User: A loop isoleucine, set between a nearby glutamate and arginine, marks the site on my target, small ribosomal subunit protein uS17c from Cyanidium caldarium.

The target sequence is: MSAKEIIGIVITKSLDKTAIVKTQSKSSHERYVKIIKKVKKYTVHDRENISRVGDKVIILQTRPLSKTKRWVIKSIL

The starting nanobody is: DVQLQASGGGSVQAGGSLRLSCVASQNLSDETTMGWYRQVPGSQRERVALIRRTNTRYAGSVEGRFTISRDNAKNSIYLQMNNLKPEDSAVYYCRAFNFRSYWGQGTQVTVSS

A model of the two together, with the target as the first chain:
Amino acid sequence: MSAKEIIGIVITKSLDKTAIVKTQSKSSHERYVKIIKKVKKYTVHDRENISRVGDKVIILQTRPLSKTKRWVIKSIL
Amino acid sequence: DVQLQASGGGSVQAGGSLRLSCVASQNLSDETTMGWYRQVPGSQRERVALIRRTNTRYAGSVEGRFTISRDNAKNSIYLQMNNLKPEDSAVYYCRAFNFRSYWGQGTQVTVSS
């Protein structure tokens, strides 16, 4: 299985080499357009501090780097 | 490993233009985020411009004056710098990021009043 990739927006950079990334998913109801927002937050390793708050990023699931860091930044959109 | 070679720096008068080039040693897909950074002595490197595929991002201080572009056939990115100001004087570095960073050597840009 390929590693999972998720698109999100960096919301916090308060810790060195760590970004908090918020994801947004949407679903549409068949009878009318109803946007159901599902927000998840991920603790993401940003080893080289390449991201800034507000960046749209691709994060990639990896082996755990710590108890809370199972994700890395793959690229900035 | 990828090596990046930056060039095109020089001295210009305020209001002038320069075009920086950055050539990668191997073929990088357009999914690779690349960009330009700059540094004045005593400061951290500042993000100037990024490109991935056709998406571009700019620092507010350069938006409207600088244009980043990519030529995949030449494994290159460029930074067209127009209406240069003395505060744009810095060493400019290109960067490619794909899980880790690859940095080019700096090229000096000097803008005189």

How do they meet?

Model: The structures and binding effects discussed here are all computed, not measured. That isoleucine is the target's Ile50, and the binder's CDR3 loop rests Arg95 and Phe97 against it. The target's Glu48 and Asp55 offer charges, while its stretch from Val72 to Leu77 meets all three CDRs. Numbering runs sequentially along each chain, not by an antibody scheme. Each step is compared with the reference, the best design so far.

User: Would changing glutamate 31 to aspartate and arginine 95 to phenylalanine hurt the binder's grip?

Model: No, it is predicted to improve it greatly, and this becomes the reference. Position 95 gives up a salt bridge to the target's Glu48 but still meets Ile50, now with a nonpolar ring that plausibly suits it better. Position 31, in CDR1, only grazes the target's Ser75 either way. The binder's Phe99 gains a backbone hydrogen bond with the target's Lys74, and Phe97 takes over from Leu50 against the target's Ile76. Neither change can be credited alone.

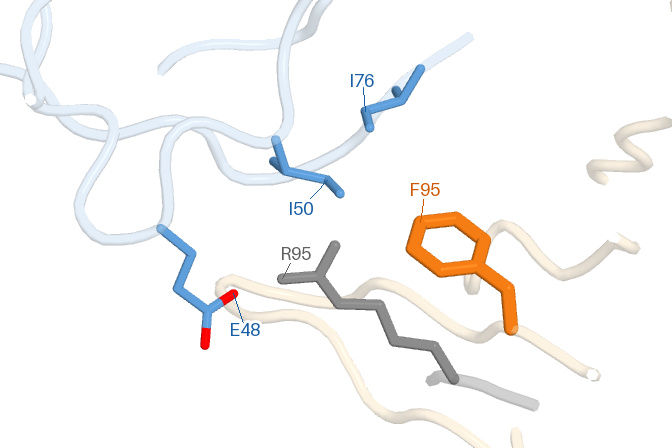
Arginine 95 to phenylalanine, with the old side chain gray, the new one orange, and the target's Glu48, Ile50 and Ile76 blue. Here and below, any dashes link polar atoms that lie close in one sampled model; a bond that most other predictions lack is treated as absent in the text.

User: Tell me whether aspartate 31 to leucine with phenylalanine 97 to alanine affects binding.

Model: It seems to: predicted binding weakens sharply. Phe97 lies across the target's Ile50 and Ile73 through Ile76, a surface alanine is too small to cover, whereas Asp31 hardly touches the target. The variant has no reliable modelled placement, so blaming the missing ring is only an inference.

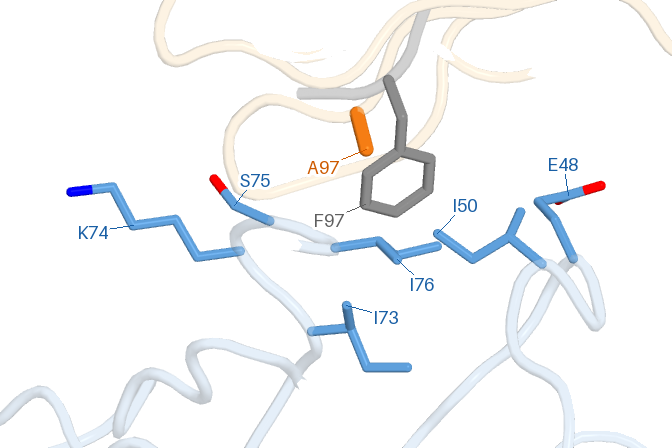
Phenylalanine 97 to alanine, beside the target's Ile50 and Ile73 through Ile76.

User: Does the variant with asparagine 55 to threonine and phenylalanine 97 to tryptophan gain or lose affinity?

Model: It loses predicted affinity. In CDR2, position 55 drops its faint contact with the target's Leu77. Trp97 keeps most of the old packing and hydrogen bonds to the target backbone at Ile73 and Lys74. These contacts don't explain the loss, and either change could be responsible.

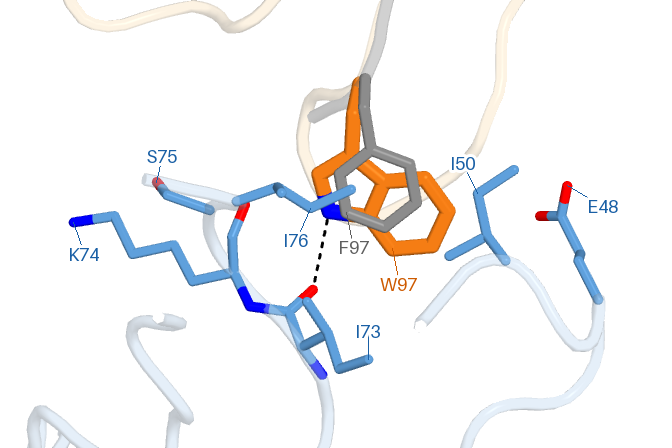
Phenylalanine 97 to tryptophan, with the target's Ile50, Ile73 and Lys74.

User: Would phenylalanine 97 to histidine tighten or loosen the grip?

Model: Loosen it, the predictions say. His97 still meets the target's Ile50 and Ile73 and hydrogen bonds to the Ile73 backbone, but no longer covers Lys74 through Ile76. The binder's Tyr37 and Trp103 gain hydrogen bonds, while its Ser101 loses a backbone bond to the target's Glu48. A smaller, more polar ring seems a poorer match for this patch.

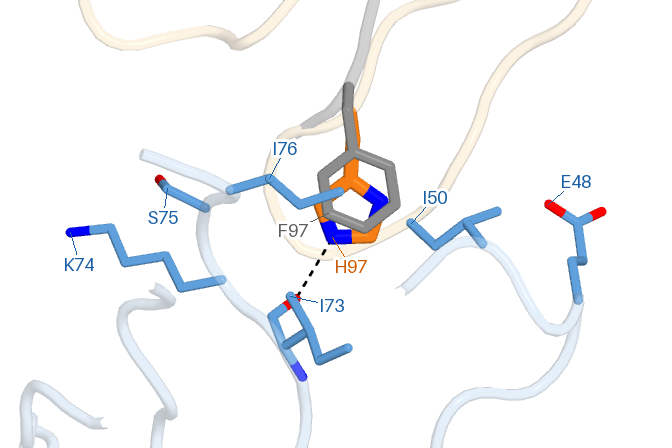
Phenylalanine 97 to histidine, near the target's Ile50 and Ile73.

User: Would you keep or drop leucine 50 to valine with phenylalanine 99 to leucine?

Model: Drop it; modelled binding suffers badly. In CDR3, Leu99 retains the backbone bond and packing with the target's Lys74 but loses Leu60 and Val72, a hydrophobic patch the longer ring reaches. The binder's position 50, in CDR2, remains marginal. Its Phe95 also leaves the target's Ile50, and its Arg57 loses a salt bridge to the target's Asp55. I suspect position 99, though that change is not isolated.

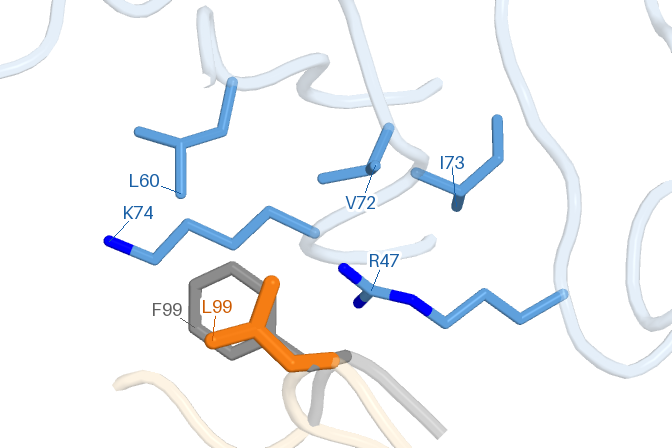
Phenylalanine 99 to leucine, with the target's Leu60, Val72 and Lys74.

User: Can you tell me whether phenylalanine 95 to tyrosine damages the interface?

Model: Yes, binding is expected to suffer. Both rings rest on the target's Ile50, so the contacts don't show why. Perhaps the added hydroxyl sheds water without finding a hydrogen bond partner.

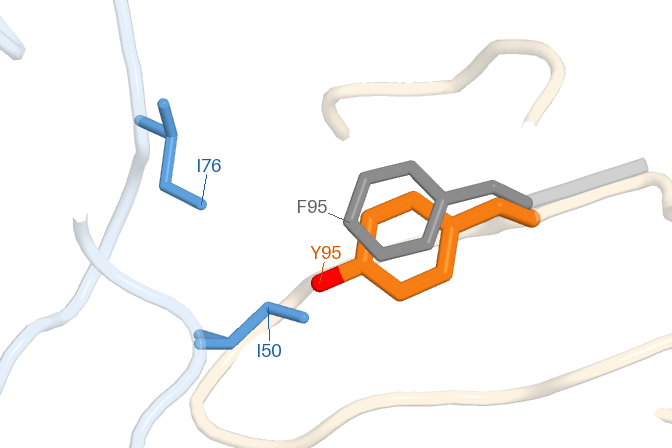
Phenylalanine 95 to tyrosine, beside the target's Ile50 and Ile76.

User: Would changing the binder's arginine 52 to tyrosine hurt its grip?

Model: No, predicted binding improves, and Tyr52 joins Asp31 and Phe95 in the reference. This CDR2 arginine leans on the target's Leu77, while tyrosine covers Ser75 too, so a flat ring may fit the end of the strand better. The binder's Asp31 now packs against the target's Lys74, forms a salt bridge with it, and hydrogen bonds through its backbone to Ser75. The gain comes despite the binder's Arg57 losing its bridge to Asp55 and its Phe97 losing Ile76.

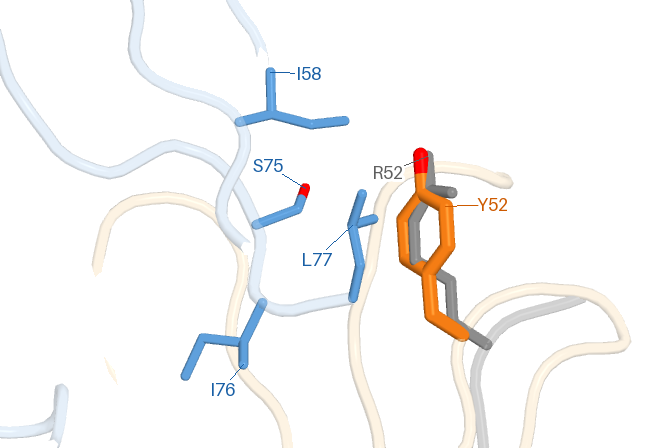
Arginine 52 to tyrosine, with the target's Ile58, Ser75 and Leu77.

User: Tell me whether phenylalanine 95 to tyrosine with serine 101 to asparagine affects binding.

Model: It appears to: computed binding is much weaker. Tyr95 stays on the target's Ile50, now joined by the binder's Tyr37. In CDR3, Ser101 hydrogen bonds to the target's Glu48 through both backbone and side chain; Asn101 keeps the side-chain bond and presses on Glu48 and Ile50, but loses the backbone bond. Tyr95 alone is unfavorable on the earlier reference, and asparagine may add to that cost.

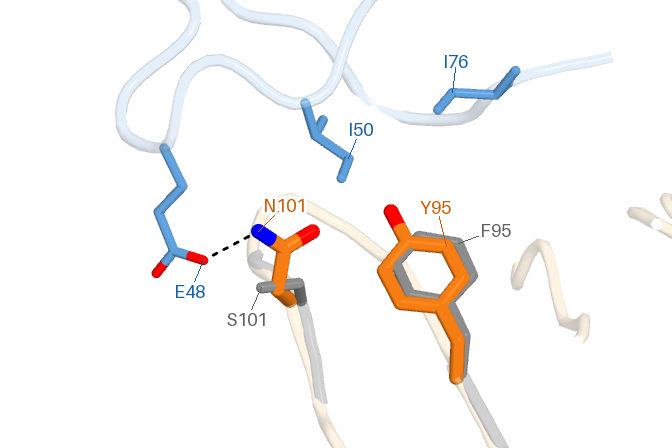
Serine 101 to asparagine and phenylalanine 95 to tyrosine, near the target's Glu48 and Ile50.

User: Does phenylalanine 95 to tryptophan with phenylalanine 97 to serine gain or lose affinity?

Model: It loses a great deal of predicted affinity. Trp95 extends from the target's Ile50 to Ile76, but Ser97 abandons Ile50 and Ile73 and only brushes Lys74 and Ser75. The binder's Tyr52 reaches the target's Ile58, and its Asp31 nears the target's like-charged Glu5. Extra bulk at 95 apparently cannot replace the ring at 97, and may carry its own cost.

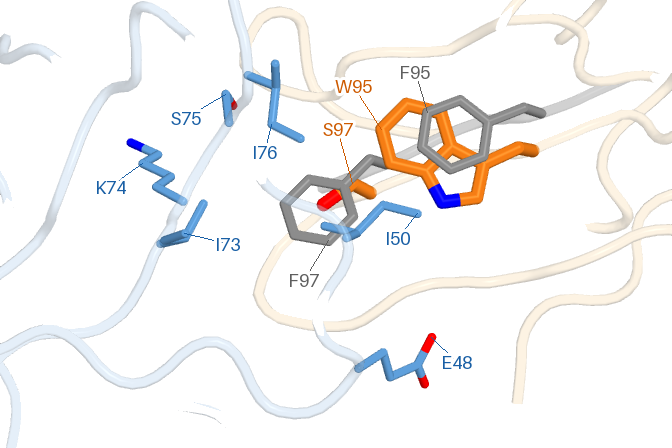
Phenylalanine 97 to serine and phenylalanine 95 to tryptophan, with the target's Ile50, Ile73 and Ile76.

User: Would threonine 33 to serine with phenylalanine 97 to arginine tighten or loosen the grip?

Model: Loosen it considerably, by prediction. In CDR1, Ser33 keeps threonine's hydrogen bond to the backbone of the target's Ile76 but, lacking the methyl group, stops packing there; the binder's Leu50 picks up that contact. Arg97 stays on the target's Ile50, forms a salt bridge with Glu48 and bonds to the Ile73 backbone, yet loses packing on Ile73 through Ser75. The new polar contacts seem not to repay the lost packing.

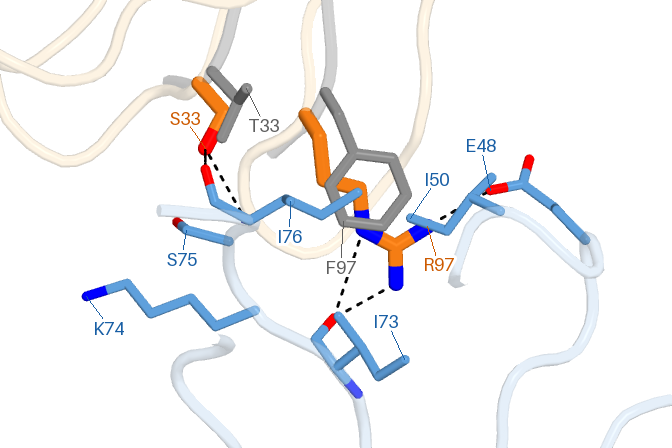
Phenylalanine 97 to arginine and threonine 33 to serine, beside the target's Glu48, Ile73 and Ile76.

User: Would you keep or drop arginine 57 to lysine with serine 101 to asparagine?

Model: Drop it; predicted binding suffers. In CDR2, Lys57 trades a glancing contact with the target's Leu77 for a salt bridge to Asp55. Asn101 lies against the target's Glu48 and Ile50 without serine's hydrogen bonds to Glu48. Losing those may outweigh the new bridge, though the effects cannot be separated.

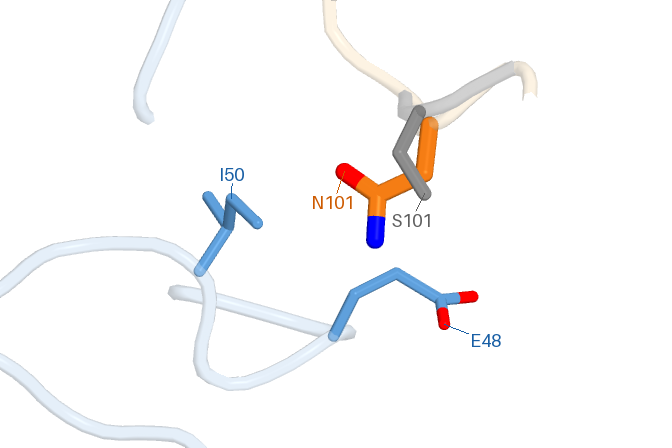
Serine 101 to asparagine, with the target's Glu48 and Ile50.

User: Can you tell me whether phenylalanine 95 to threonine with asparagine 98 to aspartate damages the interface?

Model: Yes, modelled binding suffers heavily. Thr95 has no lasting contact with the target, whereas the ring reaches its Ile50. Position 98, in CDR3, only skims the target's Lys74 before and after, so the new negative charge finds no salt bridge. Lost hydrophobic contact at 95 is the likelier cause.

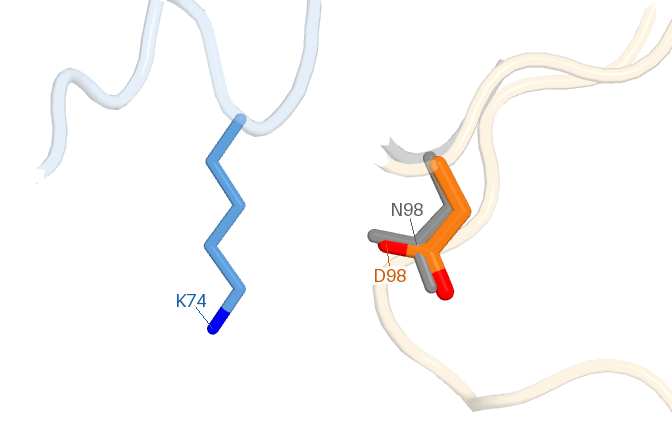
Asparagine 98 to aspartate, near the target's Lys74.

User: Would tyrosine 52 to lysine hurt the binder's grip?

Model: Yes, it is predicted to weaken binding greatly. Lys52 keeps the target's Leu77 but loses Ser75, and the binder's Asp31 loses its hold on Lys74 and Ser75. A new hydrogen bond from Thr33 to the target's Ser75 and a restored bridge from Arg57 to its Asp55 don't compensate. As with arginine, a flexible, positive side chain seems to serve less well here than the ring.

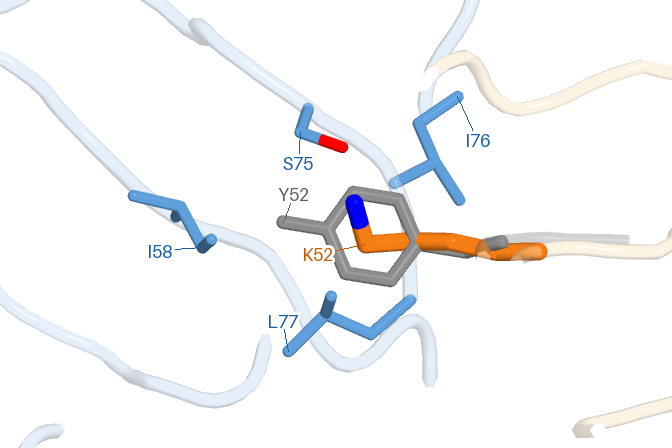
Tyrosine 52 to lysine, beside the target's Ser75 and Leu77.

User: Tell me whether threonine 33 to phenylalanine affects binding.

Model: It seems to: computed binding falls steeply. Thr33 nestles against the target's Ile76 and hydrogen bonds to its backbone. Phenylalanine has no hydroxyl and is probably too bulky there, but the variant cannot be placed with confidence, so its contacts are unknown.

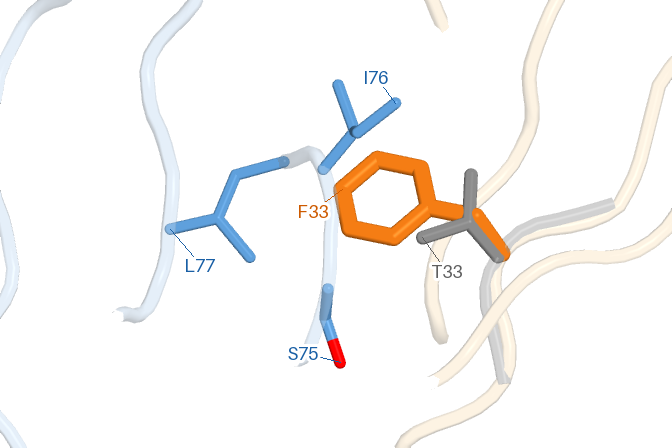
Threonine 33 to phenylalanine, laid onto the reference's pose, with the target's Ser75, Ile76 and Leu77.

User: Does the phenylalanine 97 to leucine variant gain or lose affinity?

Model: It is expected to lose affinity. Leu97 keeps the target's Ile50, Lys74 and Ser75 but exchanges Ile73 for Ile76. The binder's Phe99 stops packing against Lys74 and its Ser101 loses the backbone bond to Glu48, although its Leu50, Arg57 and Trp103 gain contacts. Being hydrophobic appears insufficient at 97; the ring's shape may also help seat the surrounding loop.

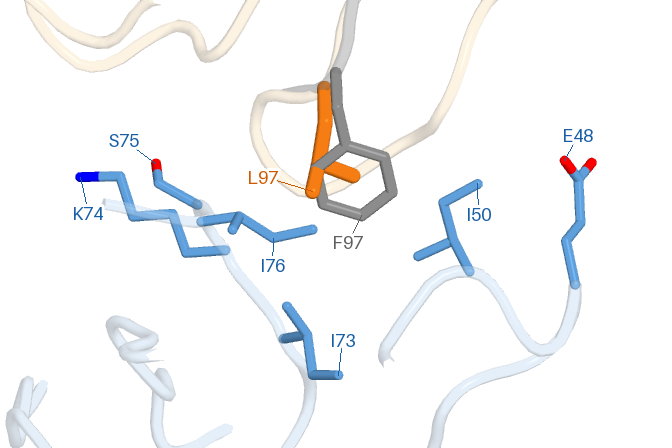
Phenylalanine 97 to leucine, with the target's Ile50 and Ile73 through Ile76.

User: Would the binder's leucine 50 to isoleucine tighten or loosen the grip?

Model: Neither, likely; predicted binding is about the same, so the reference keeps leucine. Leucine grazes the target's Ile76, and isoleucine grazes Ile76 and Leu77. A similar side chain at so light a contact plausibly matters little.

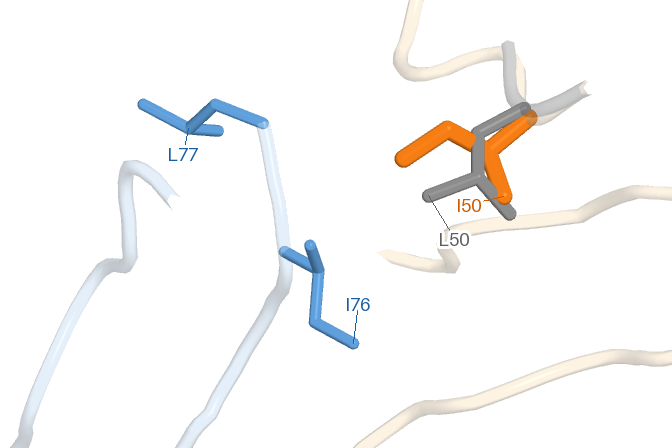
Leucine 50 to isoleucine, near the target's Ile76 and Leu77.

User: Would you keep or drop arginine 57 to threonine with phenylalanine 97 to arginine?

Model: Drop it; predicted binding is far weaker. Position 57 merely brushes the target's Leu77 either way. Arg97 bridges to the target's Glu48 and bonds to the backbone of Ile73 and Lys74, but packs only against Ile73. The binder's Phe99 also loses the target's Val72, while its Arg45, Leu50 and Tyr52 gain contacts. Again, polar bonds seem a poor exchange for the ring, though Thr57 may contribute.

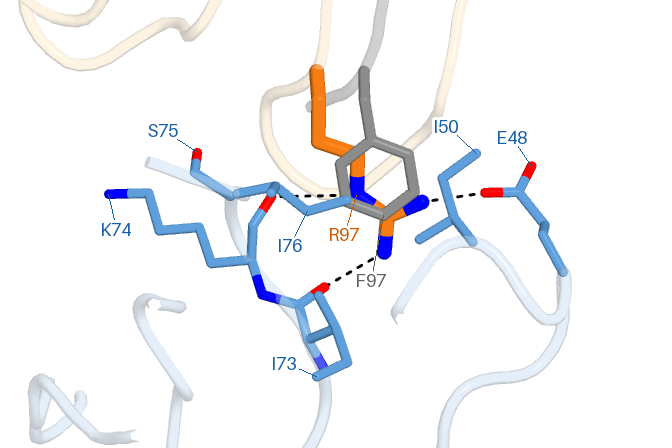
Phenylalanine 97 to arginine, with the target's Glu48, Ile50, Ile73 and Lys74.

User: Which design comes out best overall?

Model: The one combining glutamate 31 to aspartate, arginine 52 to tyrosine and arginine 95 to phenylalanine. It is predicted to bind far better than the start, with moderate confidence in the modelled interface.

Its sequence is: DVQLQASGGGSVQAGGSLRLSCVASQNLSDDTTMGWYRQVPGSQRERVALIYRTNTRYAGSVEGRFTISRDNAKNSIYLQMNNLKPEDSAVYYCFAFNFRSYWGQGTQVTVSS

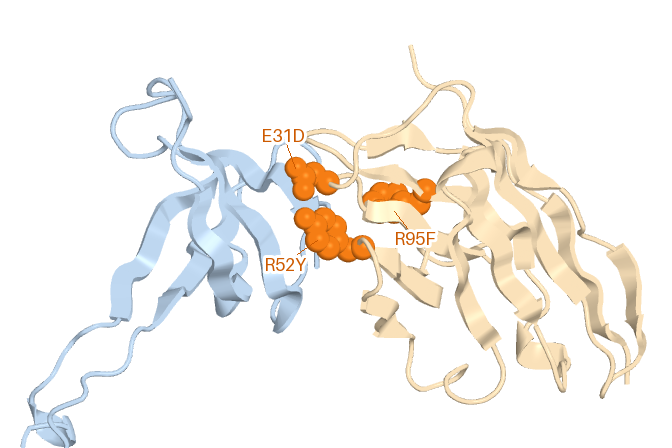
The final complex, with the target pale blue, the binder pale orange, and side chains that differ from the start as orange spheres.

User: What does this target want from a binder?

Model: The predictions favor phenylalanines in CDR3: Phe95 on the target's Ile50, Phe97 spanning Ile50 and Ile73 through Ser75, and Phe99 over Leu60 and Val72, with its backbone paired to Lys74. Single changes support the choices at 95 and 97, while the case for 99 rests on a paired change.

Around that core, they favor the binder's Tyr52 against the target's Ser75 and Leu77, and a small hydroxyl-bearing residue, Thr33, at the target's Ile76. The binder's Asp31 and Ser101 supply polar partners for the target's Lys74 and Glu48, though neither is tested alone. Binder position 50 accepts leucine or isoleucine.

The predictions argue against bulk at 33, a positive side chain at 52, an added hydroxyl at 95, and every replacement tried at 97. Above all, they discourage giving up aromatic packing to gain a salt bridge or hydrogen bond.